The binder covers a surface built from two parts of the target, a VRR-NUC domain-containing protein from Bacteroidaceae. One part is a greasy pocket lined by phenylalanine, valine and leucine. The other is a ridge near the end of the chain, where tyrosines and prolines sit among exposed backbone and a few charged side chains. The binder is an antibody Fv, made of a heavy-chain domain (VH) and a light-chain domain (VL). Both the structures and the outcomes here are computed, not measured: a model generated each interface and a score predicted its effect on binding.

Target sequence: MTEEDIRKLEVKYSETKIQHICVTWFRETFPNVGPLLFAIPNGGIRTKKSGAMRKYEGAIAGVADLILLFPRGGKSSLCIEMKTPHVKGKRAGTQSDEQKEWQALVEKYGSVYVVCHGLIEFINSVCYYLKADPQPYINNVLRNYYKLI

Starting design, VH and VL: VH: EVQLVESGGGLVQPGGSLRLSCVASGLKLSLYTMSWVRQAPGKGLEWVSAIFGSARNTYYSDSVKGRFTISRDSSMNTLYLQMDSLRVEDTAVYFCAREIMLLTADDIITSYYVQYWGQGTLVTVSS VL: QSVVTQPPSVSAAPGQKVTISCSGGSFLSGGDYVSWYQQLPGTAPKLLIYDNKKRASGIPDRFSGSKSGTSATLDITGLQTGDEADYYCGTEDDYDTGLVFGGGTKLTVL

This is the structural model for those sequences.
Amino acid sequence: MTEEDIRKLEVKYSETKIQHICVTWFRETFPNVGPLLFAIPNGGIRTKKSGAMRKYEGAIAGVADLILLFPRGGKSSLCIEMKTPHVKGKRAGTQSDEQKEWQALVEKYGSVYVVCHGLIEFINSVCYYLKADPQPYINNVLRNYYKLI
Amino acid sequence: EVQLVESGGGLVQPGGSLRLSCVASGLKLSLYTMSWVRQAPGKGLEWVSAIFGSARNTYYSDSVKGRFTISRDSSMNTLYLQMDSLRVEDTAVYFCAREIMLLTADDIITSYYVQYWGQGTLVTVSS
Amino acid sequence: QSVVTQPPSVSAAPGQKVTISCSGGSFLSGGDYVSWYQQLPGTAPKLLIYDNKKRASGIPDRFSGSKSGTSATLDITGLQTGDEADYYCGTEDDYDTGLVFGGGTKLTVL
Repeated sequence: MTEEDIRKLEVKYSETKIQHICVTWFRETFPNVGPLLFAIPNGGIRTKKSGAMRKYEGAIAGVADLILLFPRGGKSSLCIEMKTPHVKGKRAGTQSDEQKEWQALVEKYGSVYVVCHGLIEFINSVCYYLKADPQPYINNVLRNYYKLI
Repeated sequence: EVQLVESGGGLVQPGGSLRLSCVASGLKLSLYTMSWVRQAPGKGLEWVSAIFGSARNTYYSDSVKGRFTISRDSSMNTLYLQMDSLRVEDTAVYFCAREIMLLTADDIITSYYVQYWGQGTLVTVSS
Repeated sequence: QSVVTQPPSVSAAPGQKVTISCSGGSFLSGGDYVSWYQQLPGTAPKLLIYDNKKRASGIPDRFSGSKSGTSATLDITGLQTGDEADYYCGTEDDYDTGLVFGGGTKLTVL
């Protein structure tokens, strides 16, 4: 497979499915520290009662989809917002105003915030944060992609 | 067998420019982190620059930032170092290098080292 | 601004053991890996040891590495005249991207 082949597949996936694939990749690649990457419950609630209960429990609009709670390079954590991939003739998913505000806050206080448009950008961002070359991990995914899905 | 062959070294005046090339065989440059490491005459090793990732992320030592540009041409399997605004202290043998930069699965420690070295090309910056 | 320190020289007789140290403050923490390189006179460096103690392909077991805290060592046993070279340790820079090398140790075989 090529990177473009993966992007073409991801156009057909929901953000939730892309996020699942990314988390699966991380946890299979780094099984002992895999739980340090976890989803932040935010959004996706369809009833007013469920949304009110989430806000009562401390949910905040604009919070990133995932956090890697692992300090590196003088930064406290890596916050990751998942968006739809960029495709020819179609705009990639973008941040909301609440997401931009939350990004500014976490960056001010020593975390890294990234927006990832698919698995390849996720691998790049995680590897750069952890001070590693993403290319061997990308190469392995290109050979073994169907093992993730 | 992996081979890295540098070329393009020579004599240049301060303020001049030079482009080094490194032709690789036995590996595809686009699949690996590639770097330049230099050694001034009678001195130790100094990491200069690296390029990695499919997005071609580039990194530079402070001593060369803004003056040197690392790049690669995947179709020719060649690594480049464009050196501008050269100074006398840039005089060195320049080695093309293939780096390993991987995370351990157990505890996320970076395994970071030079696996393969070229034989080097000499750059002399002198009036 | 991190400094990796090696002794400038060491010497020993053929057949003997020599130890070359590599130390650095903040970037040779307990989590950082160290690599070792041999540079024979007039040649390019060659990888000897990576990840503190793993030998590169083709390196004999008389070369061994270890690390404890902020200090790493390269041991060479059964010393041969062909081992006369400069030896460098290398590690990740804690502040910037890239490798930092020690200043080098010249090994003389007497």

Residues are numbered sequentially along each chain. In the starting model, VH does most of the work. Its third loop runs from Met101 and Leu102, near target Ala132 and Pro136, through Leu103 to Ile108, which sits against target Val33, Phe70 and Leu130. VH Phe52 and Asn57 meet target Tyr128. VL adds Glu92, which forms salt bridges with target Arg72 and Lys131. Each mutant below is compared with the best design so far.

**Mutant 1: VH S54H + L103V**

This mutant carries two VH edits, S54H and L103V, and it is far inferior by the score, so the starting design stays. Ser54 makes no steady contact beforehand, whereas Leu103 rests against target Phe30, Leu130 and Ala132, and its backbone hydrogen-bonds to target Tyr137. The model places neither new residue reliably. Valine is smaller than leucine and may fill the greasy site less well, but the two edits cannot be separated.

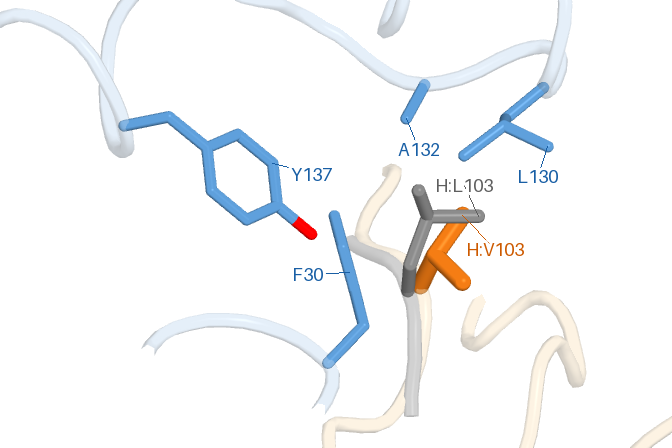
VH L103V, with the old side chain gray, the new one orange and target Phe30, Leu130, Ala132 and Tyr137 blue. Throughout, dashed lines are the polar contacts of just the one model drawn; the text follows the consensus of the predictions, so the two can differ.

**Mutant 2: VH T110W**

The edit T110W is computed to be strongly unfavorable and is not kept. The side chain of Thr110 hydrogen-bonds to target Arg72 and to the backbone of target Leu130 and Lys131. Tryptophan gets no dependable placement in the model. The likely reason is size: a large ring system replaces a small side chain in a closely packed spot.

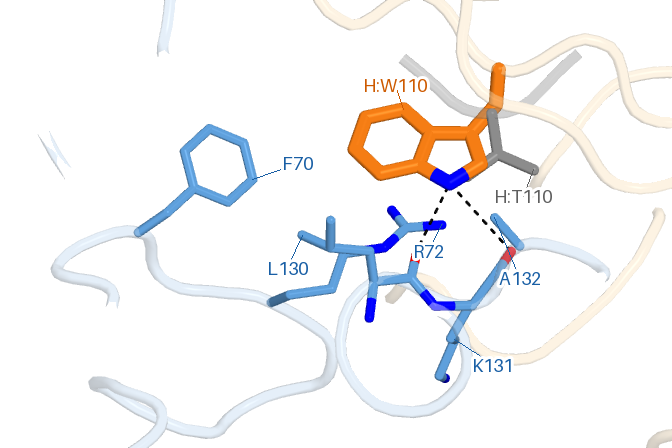
VH T110W beside target Phe70, Arg72, Leu130, Lys131 and Ala132.

**Mutant 3: VH N57K**

With N57K, the modelled interaction gets stronger, and the edit is carried forward. Asn57 both touches target Tyr128 and hydrogen-bonds to it; Lys57 keeps the touch but loses the hydrogen bond. A count of contacts would therefore not foresee this result. Perhaps lysine's longer side chain covers the tyrosine ring better, though the contacts alone do not show it.

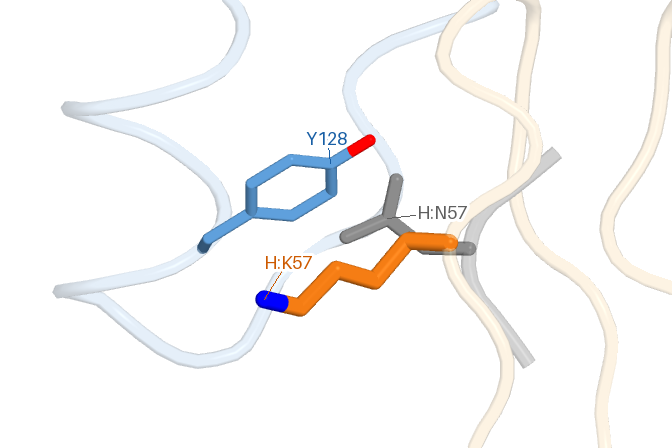
VH N57K against target Tyr128.

**Mutant 4: VH L31Q + A105P**

Adding L31Q and A105P together outperforms the best design so far in silico, and both edits are kept. Leu31 only grazes target Gln135 and Asn139, while Gln31 hydrogen-bonds to Asn139, as a polar side chain can. Residue 105 stays at the fringe of target Thr29, Phe30 and Pro31 with either side chain. VH Phe52 also gains contact with target Ala132. Which edit brings the predicted gain is unknown.

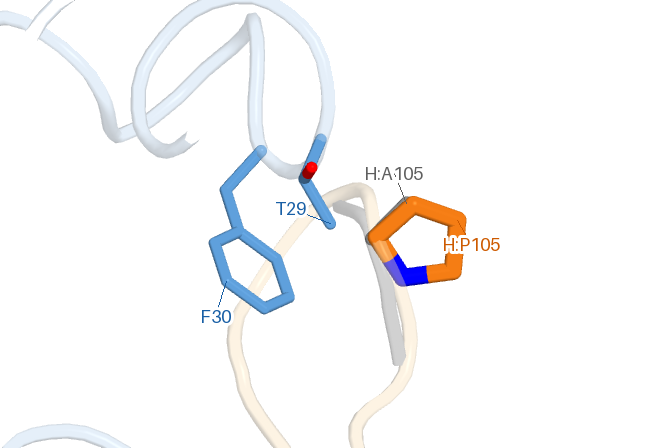
VH A105P near target Thr29 and Phe30.

**Mutant 5: VH M101I**

M101I is inferior by the score, and the best design so far stands. Met101 lies against target Lys131 and Ala132, and its backbone pairs with that of target Asp133. Ile101 keeps the backbone pairing and Ala132 but loses Lys131. Nearby, VH Thr110 drops its hydrogen bonds to the target backbone, and VL Asp96 drops one as well. Isoleucine is shorter than methionine, which plausibly explains the lost reach.

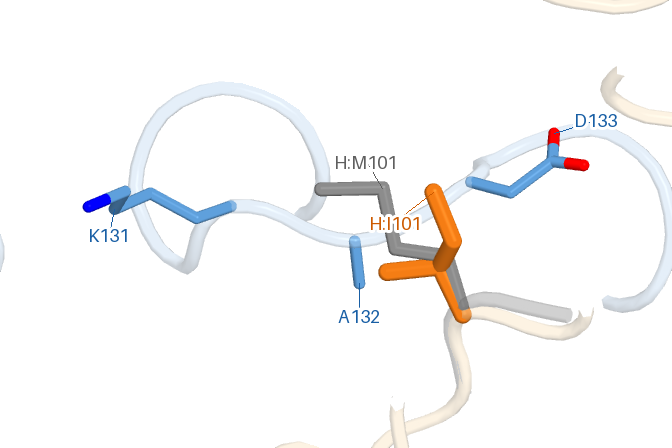
VH M101I beside target Lys131, Ala132 and Asp133.

**Mutant 6: VH S54R**

The edit S54R underperforms in silico and is dropped. In the current model, the backbone of Ser54 hydrogen-bonds to target Gln135. Arg54 lays its side chain on Gln135 instead, and that backbone bond goes. The contacts of VH Gln31 with target Asn139 and of Phe52 with Ala132 vanish too. A long, charged side chain probably disturbs a place where a small one lets the backbone come close.

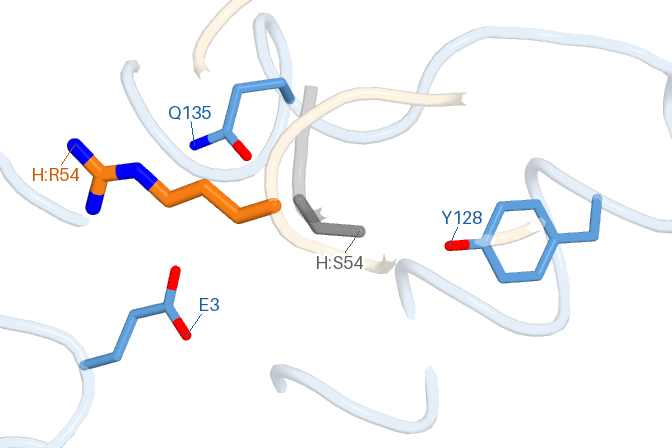
VH S54R near target Glu3, Tyr128 and Gln135.

**Mutant 7: VH I108R + VL Y95F**

I108R in VH and Y95F in VL together make a mutant that is computed to be highly unfavorable, so neither is kept. Ile108 nestles among target Phe30, Val33, Phe70 and Leu130, with a backbone hydrogen bond to Arg72. Arg108 retains only Val33 and Phe70. VL residue 95 touches target Gly74 before and after. The likelier problem is a positive charge in a greasy pocket that also lies near target Arg72, although the edits were made together.

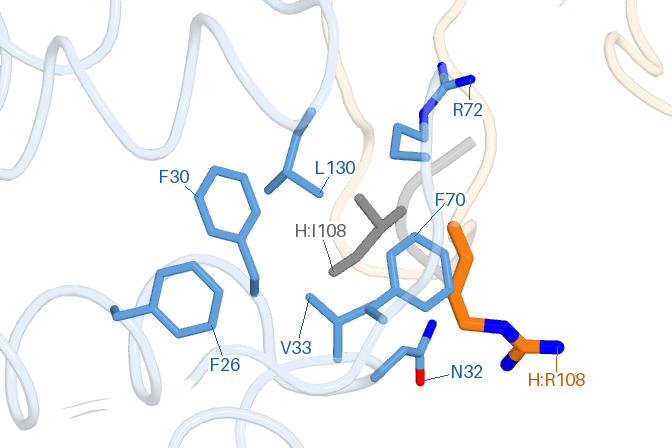
VH I108R among target Phe26, Phe30, Asn32, Val33, Phe70, Arg72 and Leu130.

**Mutant 8: VH M101R + VL Y95S**

Joining VH M101R to VL Y95S leaves the score about level, and the best design so far is retained. Arg101 keeps the backbone pairing with target Asp133 but loses the side-chain contacts with Lys131 and Ala132. Ser95 no longer touches target Gly74. Several neighboring hydrogen bonds also disappear. The contacts do not explain why so many losses cost so little.

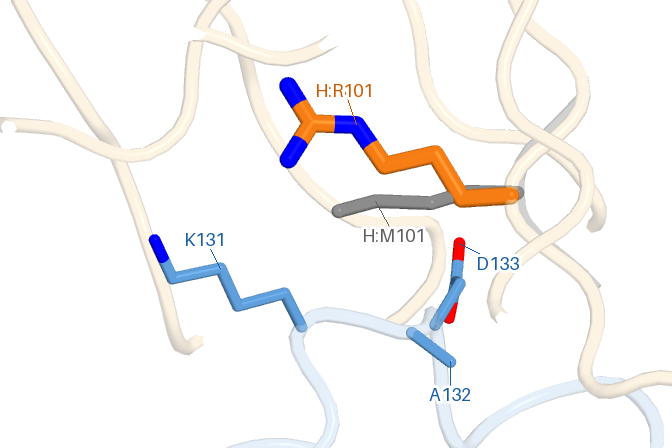
VH M101R beside target Lys131, Ala132 and Asp133.

**Mutant 9: VH S30V + L102Y**

For the pair S30V and L102Y, the modelled interaction gets weaker, and both edits are set aside. Residue 30 merely skirts target Gln135 either way. Leu102 sits on target Pro136, whereas Tyr102 shifts to Tyr137. The Gln31 bond to Asn139 and the Phe52 contact with Ala132 are lost as well. The larger, more polar tyrosine may fit this spot less well than leucine, but S30V could share the blame.

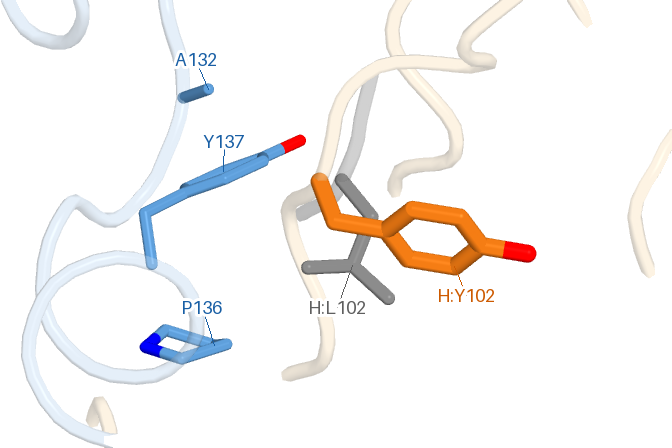
VH L102Y near target Ala132, Pro136 and Tyr137.

**Mutant 10: VL D96G**

D96G is neutral by the score, and the best design so far remains. Asp96 hydrogen-bonds to target Lys131 through its backbone, and Gly96 does the same. Since glycine has no side chain to offer, the aspartate side chain probably contributes little here, even though it carries a charge opposite to that of the lysine.

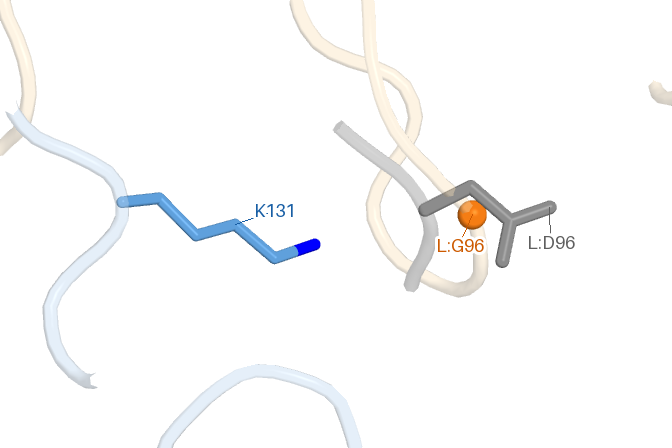
VL D96G at target Lys131.

**Mutant 11: VH L103Y + VL Y95R**

The mutant with VH L103Y and VL Y95R falls far below the best design so far in silico, and neither edit survives. Leu103 holds the same greasy site as before, against target Phe30, Leu130 and Ala132. The model finds no trustworthy position for Tyr103 or Arg95. Tyrosine is bulkier than leucine and carries a polar group, so a poor fit is plausible, but the effect of Y95R is not isolated.

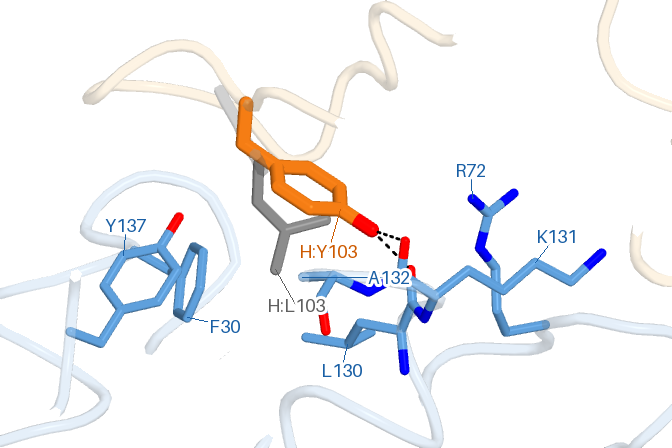
VH L103Y near target Phe30, Arg72, Leu130, Lys131, Ala132 and Tyr137.

**Mutant 12: VH Y32N**

Y32N changes the score hardly at all and is not carried forward. Both Tyr32 and Asn32 sit at the margin of target Asp133. Around them, VH Gly53 gains a backbone hydrogen bond to Asp133 while Thr33 loses one, and Met101 and Ile108 each give up a contact. A side chain with so little contact probably has little to lose.

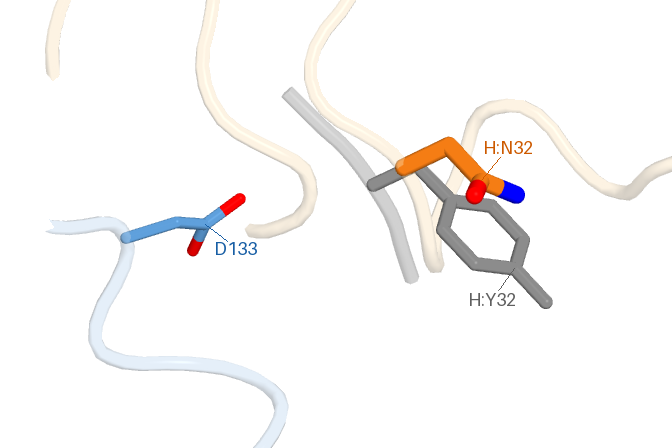
VH Y32N beside target Asp133.

**Mutant 13: VH M101L + L102Q**

Together, M101L and L102Q are computed to be unfavorable, and the best design so far keeps its place. Leu101 preserves every contact of Met101. Gln102, by contrast, just reaches target Pro136 and Tyr137, where Leu102 sat firmly on Pro136. A polar side chain is likely a poorer partner for proline, which would point to L102Q, but this remains unproven because the edits came as a pair.

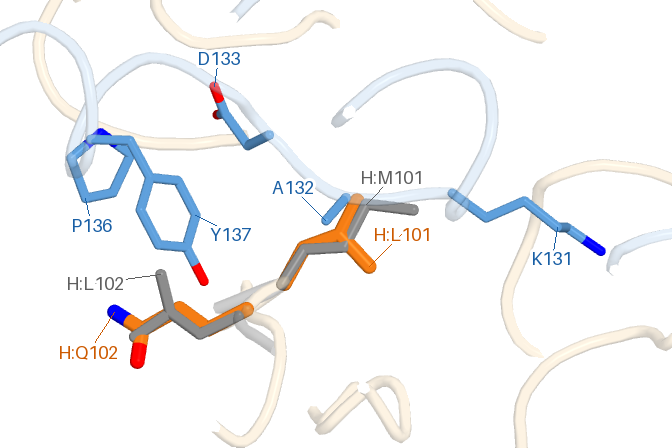
VH M101L and L102Q near target Lys131, Ala132, Asp133, Pro136 and Tyr137.

**Mutant 14: VH F52T + D106G**

F52T and D106G combine into a mutant that is far inferior by the score, and it is rejected. Phe52 spreads over target Tyr128, Ala132 and Pro134; Thr52 keeps only a faint touch on Tyr128. The side chain of Asp106 hydrogen-bonds to target Asn32, and Gly106 replaces that with a backbone bond. Loss of the large aromatic surface is a reasonable suspect, though the edits are not tested apart.

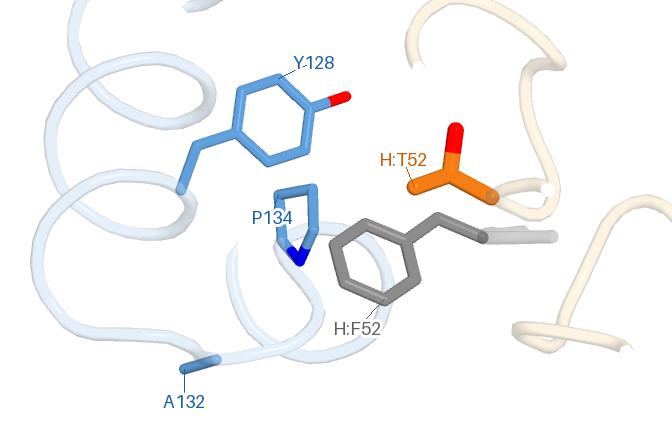
VH F52T against target Tyr128, Ala132 and Pro134.

**Mutant 15: VH I108L**

I108L is superior by the score and becomes part of the best design so far. Leu108 keeps all the contacts of Ile108: target Phe30, Val33, Phe70 and Leu130, plus the backbone hydrogen bond to Arg72. Elsewhere, the Gln31 bond to Asn139 and the Phe52 contact with Ala132 drop out. The contacts do not explain the predicted gain; leucine's different branching may simply fill the pocket better.

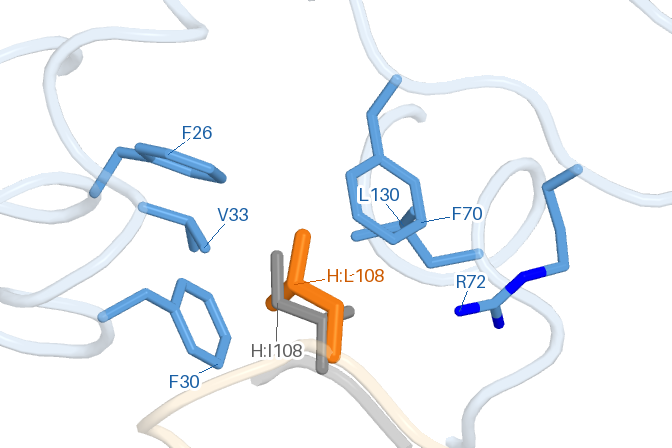
VH I108L among target Phe26, Phe30, Val33, Phe70, Arg72 and Leu130.

**Mutant 16: VH Y32H**

With Y32H, the predicted binding stays about the same, and the edit is not adopted. His32, like Tyr32, only skims target Asp133. The Gln31 hydrogen bond to Asn139 reappears in this model without any clear benefit. The sparse contact at position 32 again fits a small effect.

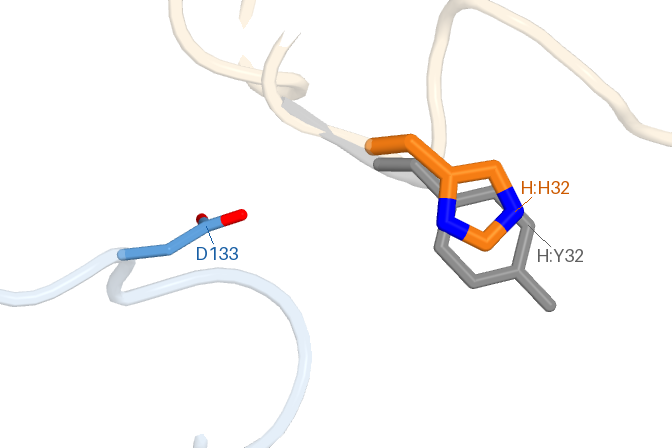
VH Y32H beside target Asp133.

**Mutant 17: VH T110V**

T110V comes out even with the best design so far and does not replace it. Val110 loses the side-chain hydrogen bonds to target Arg72 and to the backbone of Leu130 and Lys131, keeping only slight contact with all three. VH Leu103 gains contact with Tyr137, while Met101 loses Lys131. Valine is close to threonine in size, so a similar fit may offset the missing bonds.

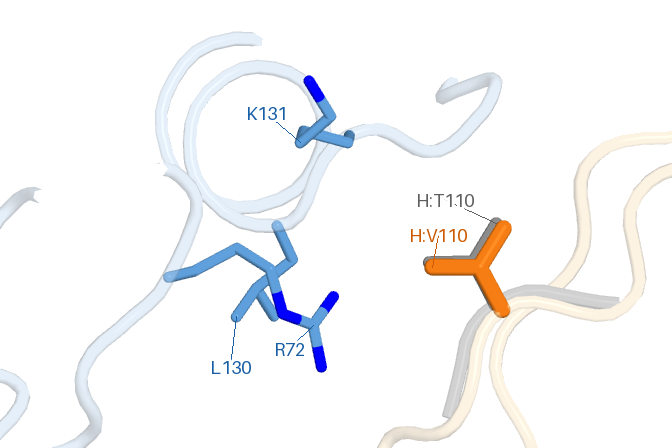
VH T110V near target Arg72, Leu130 and Lys131.

**The overall best design**

The overall best is the design reached with I108L. It carries four edits, all in VH: L31Q + N57K + A105P + I108L. By the score, it is far superior to the starting design.

Final design, VH and VL: VH: EVQLVESGGGLVQPGGSLRLSCVASGLKLSQYTMSWVRQAPGKGLEWVSAIFGSARKTYYSDSVKGRFTISRDSSMNTLYLQMDSLRVEDTAVYFCAREIMLLTPDDLITSYYVQYWGQGTLVTVSS VL: QSVVTQPPSVSAAPGQKVTISCSGGSFLSGGDYVSWYQQLPGTAPKLLIYDNKKRASGIPDRFSGSKSGTSATLDITGLQTGDEADYYCGTEDDYDTGLVFGGGTKLTVL

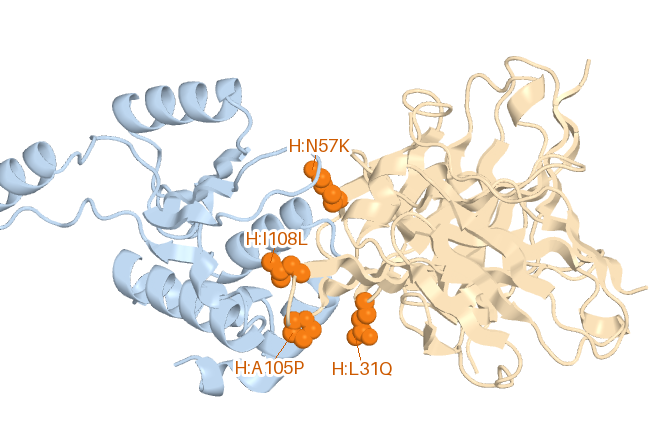
The whole final complex, with the target pale blue, the binder pale orange and the side chains that differ from the start shown as orange spheres.

**What this target wants from a binder**

The predictions favor a greasy side chain at VH 108, in the pocket formed by target Phe30, Val33, Phe70 and Leu130. Leucine scores above isoleucine there, and the mutant with arginine does very badly. Leucine also looks best at VH 103: the mutants with valine and tyrosine both fall far behind, though each carries a second edit. At VH 102, leucine against target Pro136 is preferred over tyrosine or glutamine, with the same caution.

Over target Tyr128, the predictions favor lysine at VH 57 and, less certainly, an aromatic ring at VH 52. VH 54 seems to want a small side chain, since arginine there is unfavorable. VH 110 needs a modest one: valine matches threonine, but tryptophan is far worse. At VH 101, isoleucine loses ground, while arginine holds level alongside another edit.

Gln31 and Pro105 are favored only as a pair, and the Gln31 hydrogen bond comes and goes between models without tracking the score. VH 32 and VL 96 tolerate change, so they offer freedom more than gain. VL Glu92 keeps a salt bridge with target Lys131 in the final model, but no edit tests it.

The main things to avoid are charge in the greasy pocket, bulk where the loop packs closely, and trust in contact counts alone. Two of the predicted gains, N57K and I108L, come with no added contact at the edited residue.